# Substitution by substitution: a minibinder against a putative phosphopantetheine-binding protein

The target, a putative phosphopantetheine-binding protein from Bacteroidota, or possibly one domain of it: MIDIKKWLLEKIAEETGLNTDEISCDEDFNNFDMDSLSIVSIAADLESVTNEDIDPTAFVEYNTINKFATWRAQQK

The starting design, a helical minibinder of 82 residues: SNNMTPQERRIAERYARVAAEFMVVIKLYRAGRTDVKQVQDLAADVESFIAQVQAAPDTATNRRLIKRLKHTLAYLKKILAQ

Modelled complex:
């Protein structure tokens, strides 16, 4: 089982050019210059590493790292 | 940044428009209110945009752009297959 928070921090840093220290886990993804195309790409990468169906709309609904990680933890 | 070529500016402007259109599409899809024609038109636009970026210089920025656009196209096709 991967550490979703750590994975998302590293992935967002890669996609945005930010250092992980610059990324708040409680900040809206939109505040990181993450757009919808970044989101669909991150969702696809997460599907690949988890071998689970990850709908990019979940990133719109659960729009911070902490919200998303909590939602995923409740899935199983 | 400050010294973008005209080609880079055109790509950046198109990217922003496509990102805005895609956000609308995924919000409508999540709401169960998919506009099929809108999704079809965006998919065609994304295919055209991929070709545009592929014809531009092979830079890390453009490779990342193509990856994002290909994932976007795949998702739009998934919506259309519903």
């Amino acid at each position: 089982m991967i550490d979703i928070k750590k994975w998302l921090l590293e992935k967002i840093a890669e996609e945005t050019g930010l250092n992980t220290d610059e990324i708040s886990c409680d900040e809206d993804f939109n505040n990181f210059d993450m757009d919808s195309l970044s989101i669909v790409s991150i969702a696809a990468d997460l599907e690949s590493v988890t071998n689970e169906d990850i709908d990019p709309t979940a990133f719109v609904e659960y729009n911070t790292i902490n919200k998303f990680a909590t939602w995923r933890a409740q899935q199983k | 940044s400050n010294n973008m070529t005209p080609q880079e500016r055109r790509i950046a402007e198109r990217y922003a428009r496509v990102a805005a259109e895609f956000m609308v599409v995924i919000k409508l899809y999540r709401a169960g209110r998919t506009d099929v024609k809108q999704v079809q038109d965006l998919a065609a636009d994304v295919e055209s945009f991929i070709a545009q970026v592929q014809a531009a210089p092979d830079t890390a920025t453009n490779r990342r752009l193509i990856k994002r656009l290909k994932h976007t196209l795949a998702y739009l096709k998934k919506i259309l297959a519903q």

The site on the target combined a nonpolar patch (Leu37, Val40, Ala44, Pro56) with serines (Ser36, Ser38, Ser41) and acidic residues (Glu15, Asp35, Asp45, Asp53, Asp55). The binder met this mostly helical surface with its first and third helices.

Binding was never measured, and every structure and outcome described here was computed. Each step was built on, and compared with, the best design so far, called the incumbent. All substitutions were in the binder.

## Step 1: Leu69 to Tyr

Changing Leu69 to Tyr in helix 3 left the modelled interface about as good as before. The larger ring rested against target Leu37, which the leucine had only grazed, while binder Arg68 lost its hydrogen bond to the backbone of target Glu15. The starting design remained the incumbent.

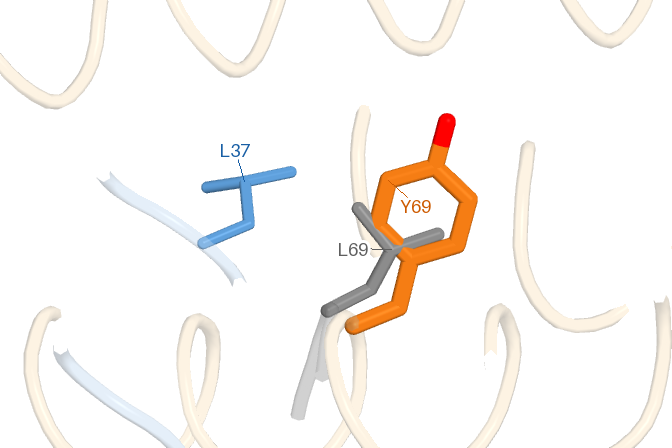
Leu69 to Tyr beside target Leu37, with the old side chain in gray, the new one in orange and the target in blue. The close-ups each come from a single predicted structure, whose polar contacts are dashed; the text counts only contacts that most of the models share.

## Step 2: Lys78 to Arg

Lys78 to Arg in helix 3 was computed to be neutral and was not kept. The salt bridge moved from target Asp53 to Glu47, plausibly an even trade. Hydrogen bonds from binder Arg68 to the target Glu15 backbone and from binder His71 to target Ser41 also disappeared, at no evident net cost.

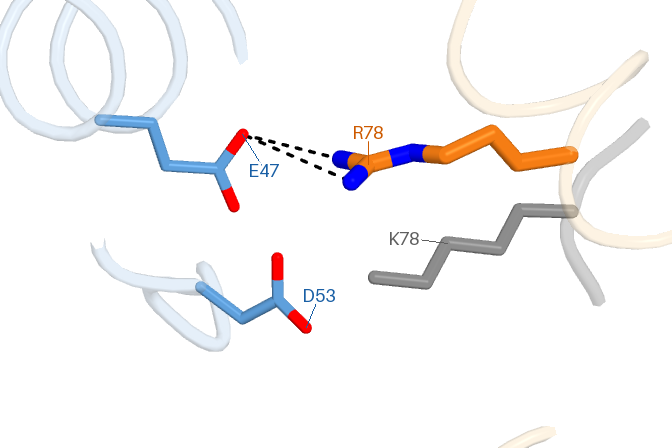
Lys78 to Arg with target Glu47 and Asp53.

## Step 3: Phe22 to Val

With Phe22 to Val in helix 1, the modelled interface improved, and this variant became the incumbent. Phenylalanine had lain against target Ser36, Leu37 and Val40, whereas valine reached only Leu37. Binder Met23, however, gained contact with target Ile39, Pro56 and Thr57, while binder Arg30 left target Thr57 and binder Tyr75 left target Val40. The smaller side chain may have let the helix settle more comfortably.

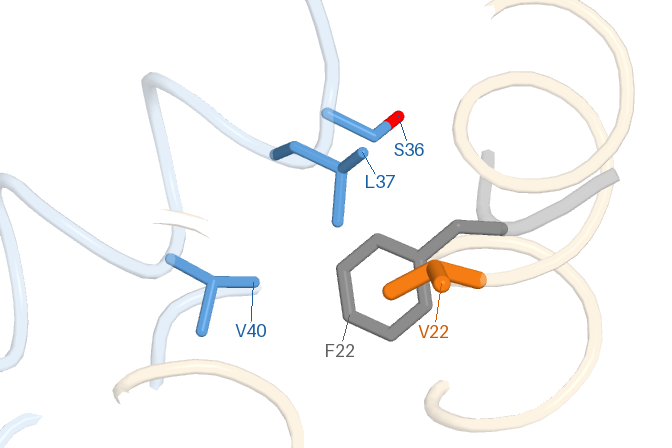
Phe22 to Val with target Ser36, Leu37 and Val40.

## Step 4: Val22 to Tyr, Lys67 to Thr, Thr72 to Ile

Together, Val22 to Tyr, Lys67 to Thr and Thr72 to Ile were computed to be strongly unfavorable, so the incumbent stood. The variant could not be placed reliably, leaving its contacts unknown. Previously, binder Val22 and Thr72 had touched target Leu37, and binder Lys67 had paired with target Asp45 while lying near the like-charged target Lys11. Crowding around Leu37 and loss of the salt bridge were both possible causes, but no substitution could be singled out.

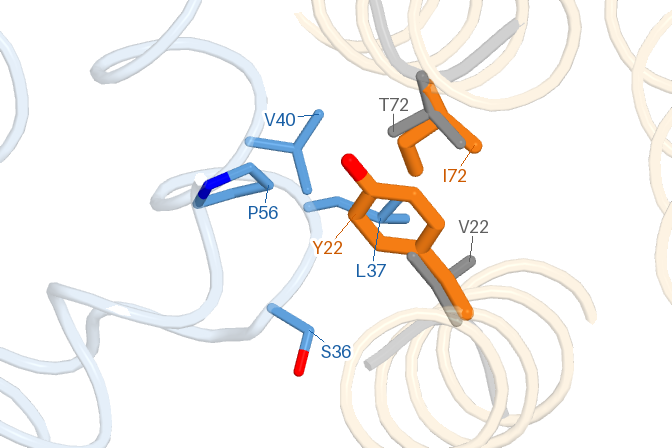
Val22 to Tyr and Thr72 to Ile, laid onto the earlier design's pose, with target Ser36, Leu37, Val40 and Pro56.

## Step 5: Ala19 to Ile

After Ala19 to Ile in helix 1, the modelled interface deteriorated sharply, and alanine was retained. Isoleucine preserved the contact with target Asp35 and the backbone hydrogen bond to target Ser36, but lost Leu37. Binder Met23 came away from target Ile39 and Pro56. New contacts from binder Ile26 and Arg30, to target Pro56 and Asp53 respectively, did not compensate. Where the backbone approached so closely, there was probably little room for a branched side chain.

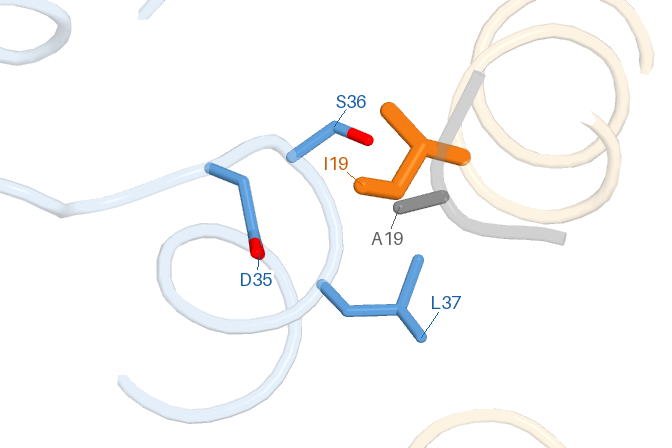
Ala19 to Ile with target Asp35, Ser36 and Leu37.

## Step 6: Met23 to His, Arg64 to Leu, Leu69 to Val

Combining Met23 to His, Arg64 to Leu and Leu69 to Val made little computed difference, and none was carried forward. Binder Met23 had touched target Ser36, Ile39, Pro56, Thr57 and Val60, whereas histidine merely brushed Ser36. Binder position 64, previously free, now skimmed target Glu15, and position 69 loosened its contact with target Leu37. Among other shifts, binder Tyr75 gained packing with target Val40 and a hydrogen bond to Asp55, perhaps offsetting the losses.

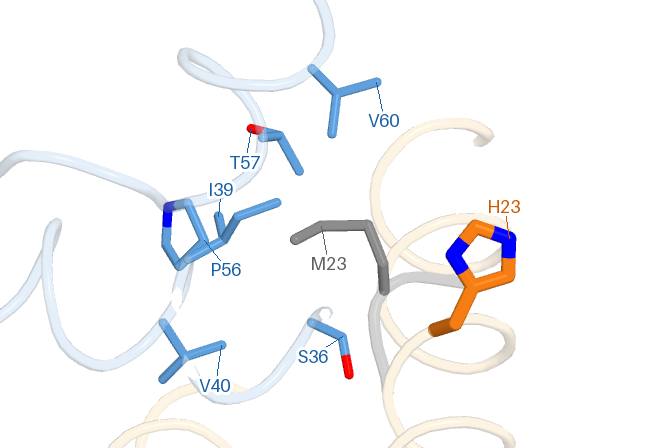
Met23 to His with target Ser36, Ile39, Val40, Pro56, Thr57 and Val60.

## Step 7: His71 to Glu

His71 to Glu in helix 3 was computed to be unfavorable and was dropped. Like histidine, glutamate hydrogen-bonded to target Ser41 and sat against Ser41 and Ala44, but it brought a negative charge close to target Asp45. Repulsion was a likely cause, although binder Met23 also withdrew from target Ile39, Pro56 and Thr57.

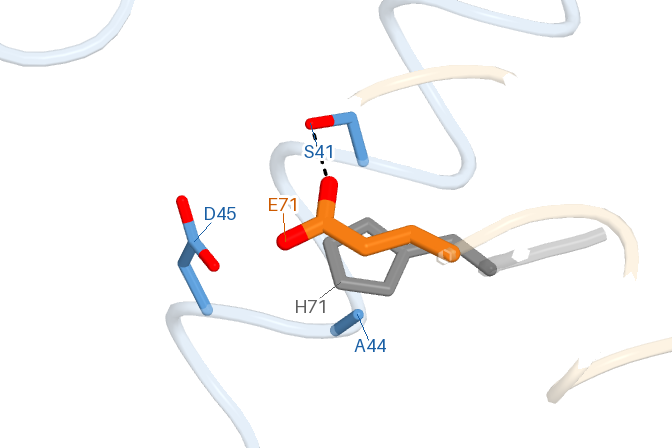
His71 to Glu with target Ser41, Ala44 and Asp45.

## Step 8: Val22 to Phe, Lys27 to Asn, His71 to Asn

When Val22 to Phe, Lys27 to Asn and His71 to Asn were made together, the modelled interface deteriorated, and the incumbent stayed. Binder Asn71 reproduced the histidine's contacts, while Asn27 lost the lysine's contact with target Thr57. Binder Phe22 again covered target Ser36, Leu37 and Val40, and binder Met23 gave up its gains from step 3. That earlier comparison made phenylalanine a plausible contributor, though the asparagines' effects could not be separated.

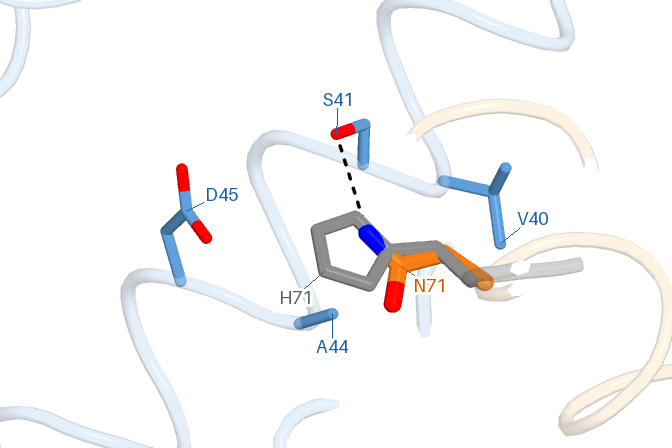
His71 to Asn with target Val40, Ser41, Ala44 and Asp45.

## Step 9: Arg30 to Leu

Arg30 to Leu in helix 1 was computed to be favorable and joined Val22 in the incumbent. A salt bridge with target Asp55 gave way to packing against target Thr57, Val60 and Glu61. Binder Ile26 now met target Pro56 and Thr57, and binder Lys27 reached target Val60. Leucine apparently suited this partly nonpolar patch. Binder Met23 lost target Ile39, Pro56 and Thr57 here too, suggesting that those contacts were dispensable.

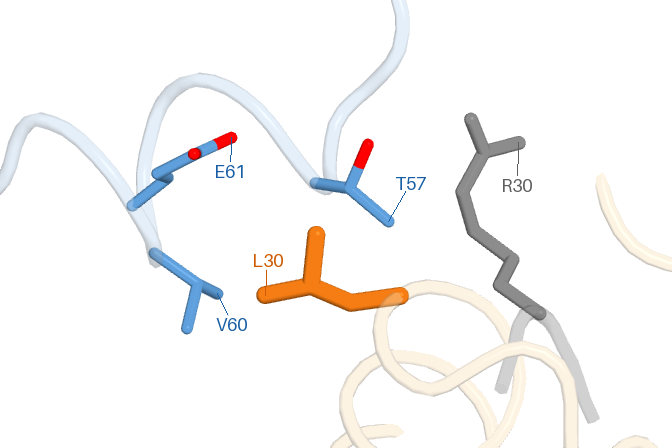
Arg30 to Leu, with the old binder laid onto the new pose, beside target Thr57, Val60 and Glu61.

## Step 10: Ile26 to Tyr

On changing Ile26 to Tyr in helix 1, the modelled interface deteriorated, so isoleucine stayed. Tyrosine kept the contacts with target Pro56 and Thr57, added Ser36 and Val60, and hydrogen-bonded to the Ser36 backbone, while binder Lys27 lost target Val60. The contacts, mostly gains, did not explain the result; the ring may simply have fitted awkwardly.

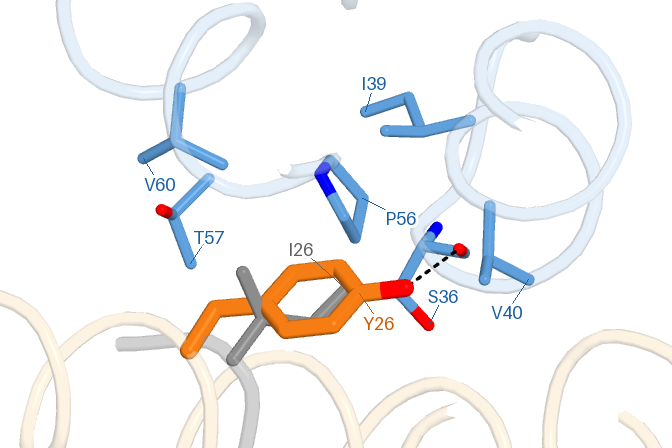
Ile26 to Tyr with target Ser36, Ile39, Val40, Pro56, Thr57 and Val60.

## Step 11: Tyr29 to Arg

Tyr29 to Arg in helix 1 had no appreciable computed effect and was not adopted. Tyrosine had hardly reached target Asp55 and Thr57; arginine formed a salt bridge with the former and leaned on the latter. Binder Lys78 gained a salt bridge with target Glu47, while binder Lys27 lost target Val60. Surface salt bridges compete with water, which may have limited their value.

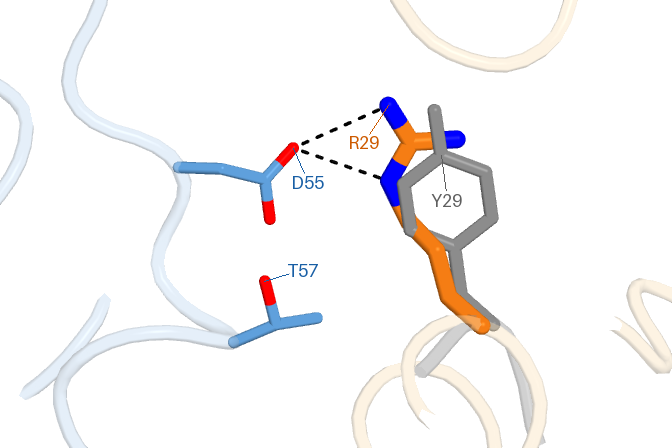
Tyr29 to Arg with target Asp55 and Thr57.

## Step 12: Tyr15 to Arg, Tyr29 to Lys, Arg68 to His

With Tyr15 to Arg, Tyr29 to Lys and Arg68 to His, the modelled interface improved, and all three entered the incumbent. Binder Arg15 replaced a hydrogen bond to target Asp35 with a salt bridge, stayed against target Leu37 and added a hydrogen bond to Ser38. Binder Lys29 paired with target Asp55 and touched Thr57.

In helix 3, binder His68 gave up the arginine's salt bridge with target Glu15 and its hydrogen bond to Ser38. It hydrogen-bonded to target Glu15 and Ser41 and nestled against Leu37 and Ser41. Better matching of charges and polar groups probably helped, but the credit belonged to the set. A similar salt bridge from position 29 had not sufficed in step 11.

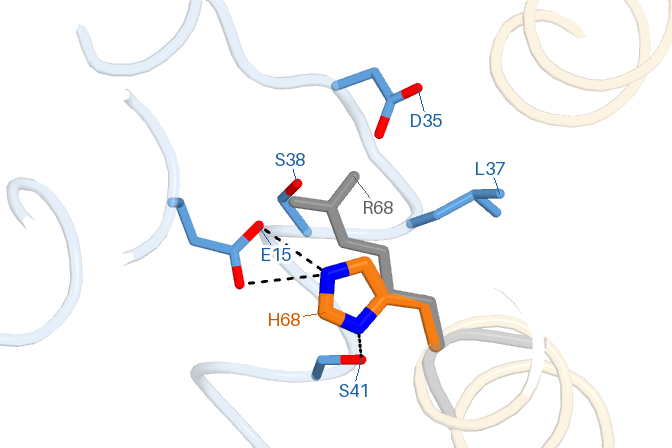
Arg68 to His with target Glu15, Asp35, Leu37, Ser38 and Ser41.

## Step 13: Arg64 to Lys

Arg64 to Lys in helix 3 was computed to be neutral, leaving the incumbent in place. Arginine had no lasting partner, whereas lysine formed a salt bridge with target Glu15. Again, an added charge pair brought no clear predicted benefit.

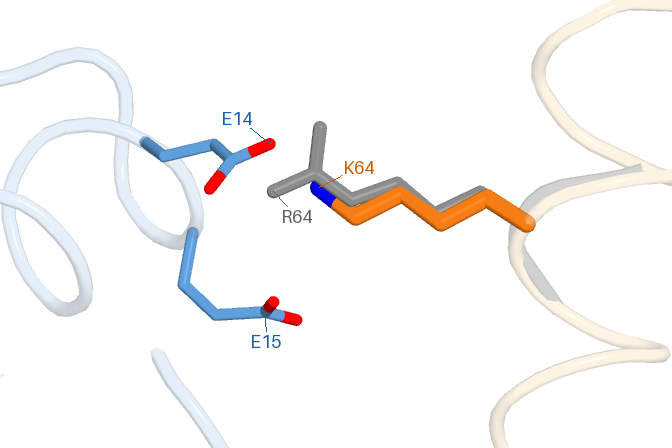
Arg64 to Lys with target Glu14 and Glu15.

## Step 14: Leu30 to Tyr

Following Leu30 to Tyr, the modelled interface held level, and leucine was retained. Both side chains lay against target Thr57, Val60 and Glu61, suggesting that either an aliphatic or an aromatic group could cover this patch.

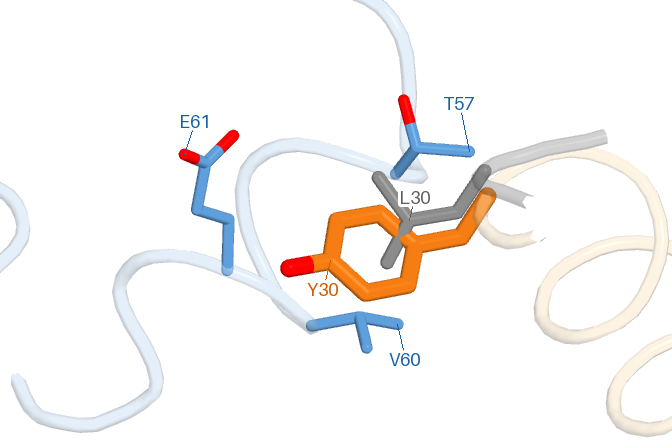
Leu30 to Tyr with target Thr57, Val60 and Glu61.

## Step 15: Tyr75 to Val

Tyr75 to Val in helix 3 made no clear computed difference and was set aside. Valine maintained contact with target Val40 and Pro56 but lost the tyrosine's packing and hydrogen bond with target Asp55. The nonpolar contacts therefore seemed sufficient here.

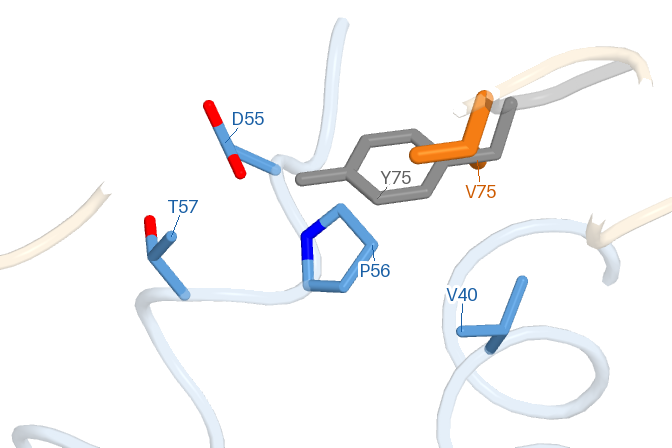
Tyr75 to Val with target Val40, Asp55, Pro56 and Thr57.

## Step 16: Lys78 to His

With Lys78 to His, the modelled interface neither improved nor deteriorated appreciably, and lysine stayed. Salt bridges with target Glu47 and Asp53 vanished, and histidine found no stable partner. As in step 2, the pairing at this position appeared to matter little.

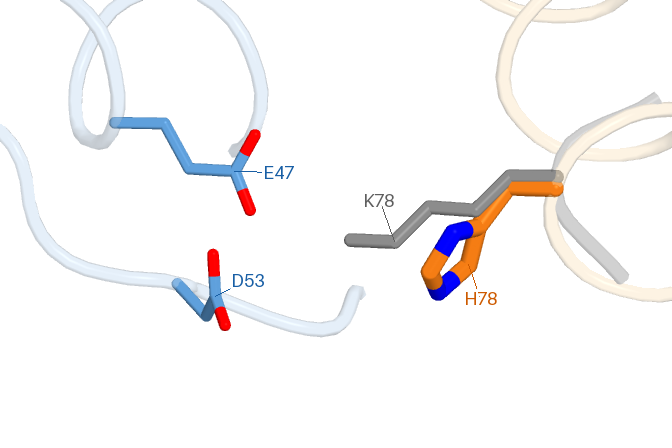
Lys78 to His with target Glu47 and Asp53.

## Step 17: Asp45 to Glu

Changing the binder's own Asp45 to Glu was computed to be neutral, and the incumbent remained. Neither side chain engaged the target steadily from helix 2, which probably accounted for the lack of effect.

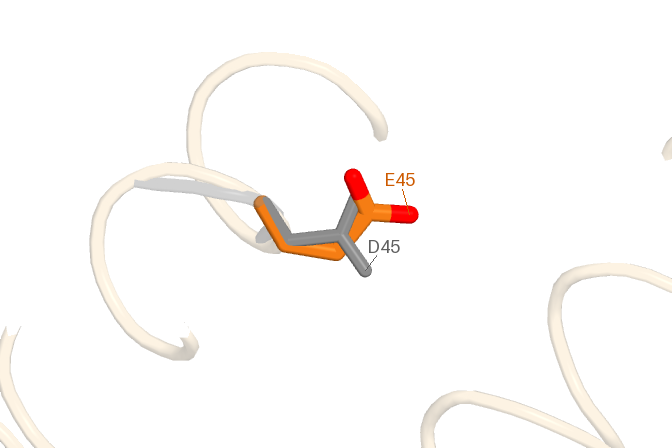
Binder Asp45 to Glu, with no target residue near enough to be drawn.

## Step 18: His68 to Gln

His68 to Gln left the modelled interface on a par with the incumbent's and was not kept. Glutamine preserved the hydrogen bond to target Glu15 and the packing against Leu37 and Ser41, but lost the hydrogen bond to Ser41, which was apparently expendable.

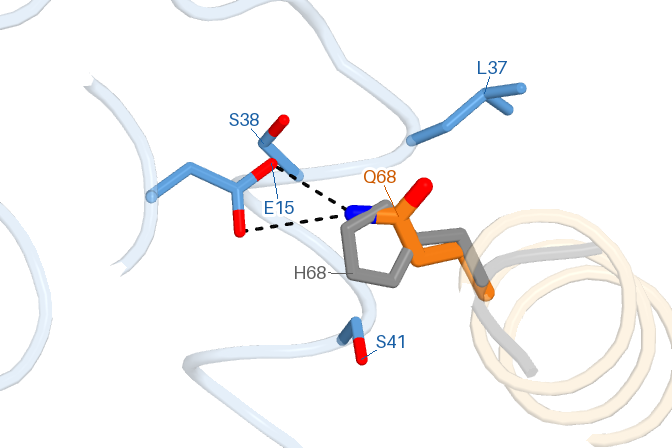
His68 to Gln with target Glu15, Leu37, Ser38 and Ser41.

## Step 19: Lys27 to Leu

Lys27 to Leu in helix 1 was computed to be neither favorable nor unfavorable, so lysine remained. It had rested against target Val60, which the shorter leucine scarcely reached. That contact seemed to contribute little.

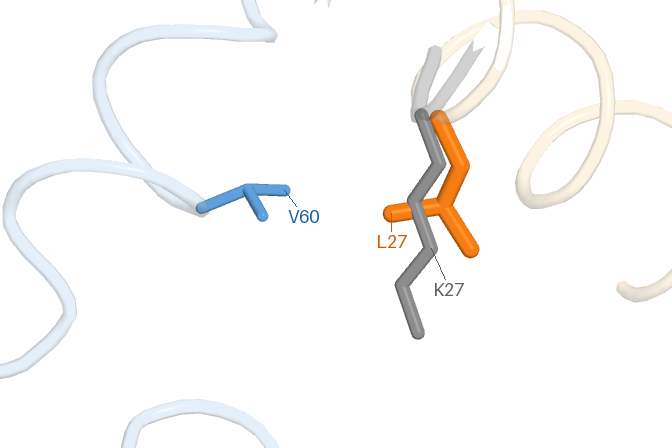
Lys27 to Leu with target Val60.

## The best design and what the predictions favored

The best design overall was the incumbent from step 12: SNNMTPQERRIAERRARVAAEVMVVIKLKLAGRTDVKQVQDLAADVESFIAQVQAAPDTATNRRLIKHLKHTLAYLKKILAQ

It carried Tyr15 to Arg, Phe22 to Val, Tyr29 to Lys, Arg30 to Leu and Arg68 to His. Its modelled interface was greatly improved over the start and was predicted with confidence.

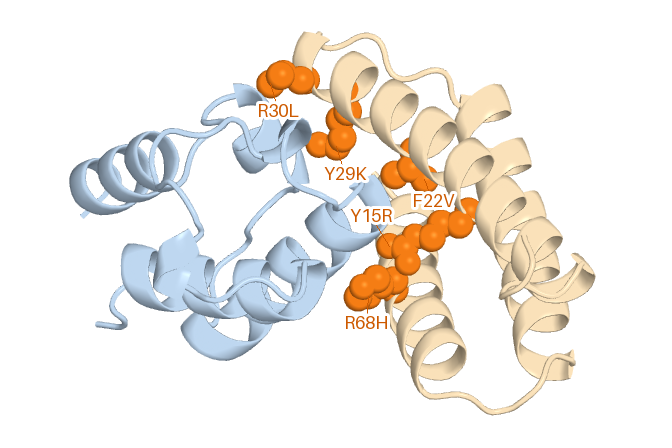
The whole final complex, with the target in pale blue, the binder in pale orange and the side chains that differ from the start as orange spheres.

Along binder helix 1, the predictions favored compact side chains near target Asp35, Ser36 and Leu37: alanine at 19 and valine at 22. Farther along, they favored isoleucine at 26 against target Pro56 and Thr57, and leucine or tyrosine at 30 over Thr57, Val60 and Glu61. Binder Arg15 and Lys29, facing target Asp35 and Asp55, were favored as a set with binder His68.

On helix 3, histidine or glutamine served at 68 beside target Glu15, histidine suited 71 beside target Ser41 and Ala44, and tyrosine or valine at 75 covered target Val40 and Pro56. Binder positions 27, 45, 64, 69 and 78 tolerated the single substitutions tried.

The predictions argued against extra bulk at binder position 19, aromatic rings at 22 and 26, and a negative charge at 71 near target Asp45. They gave little reward for simply adding salt bridges, and more for side chains whose size and chemistry matched the surface opposite.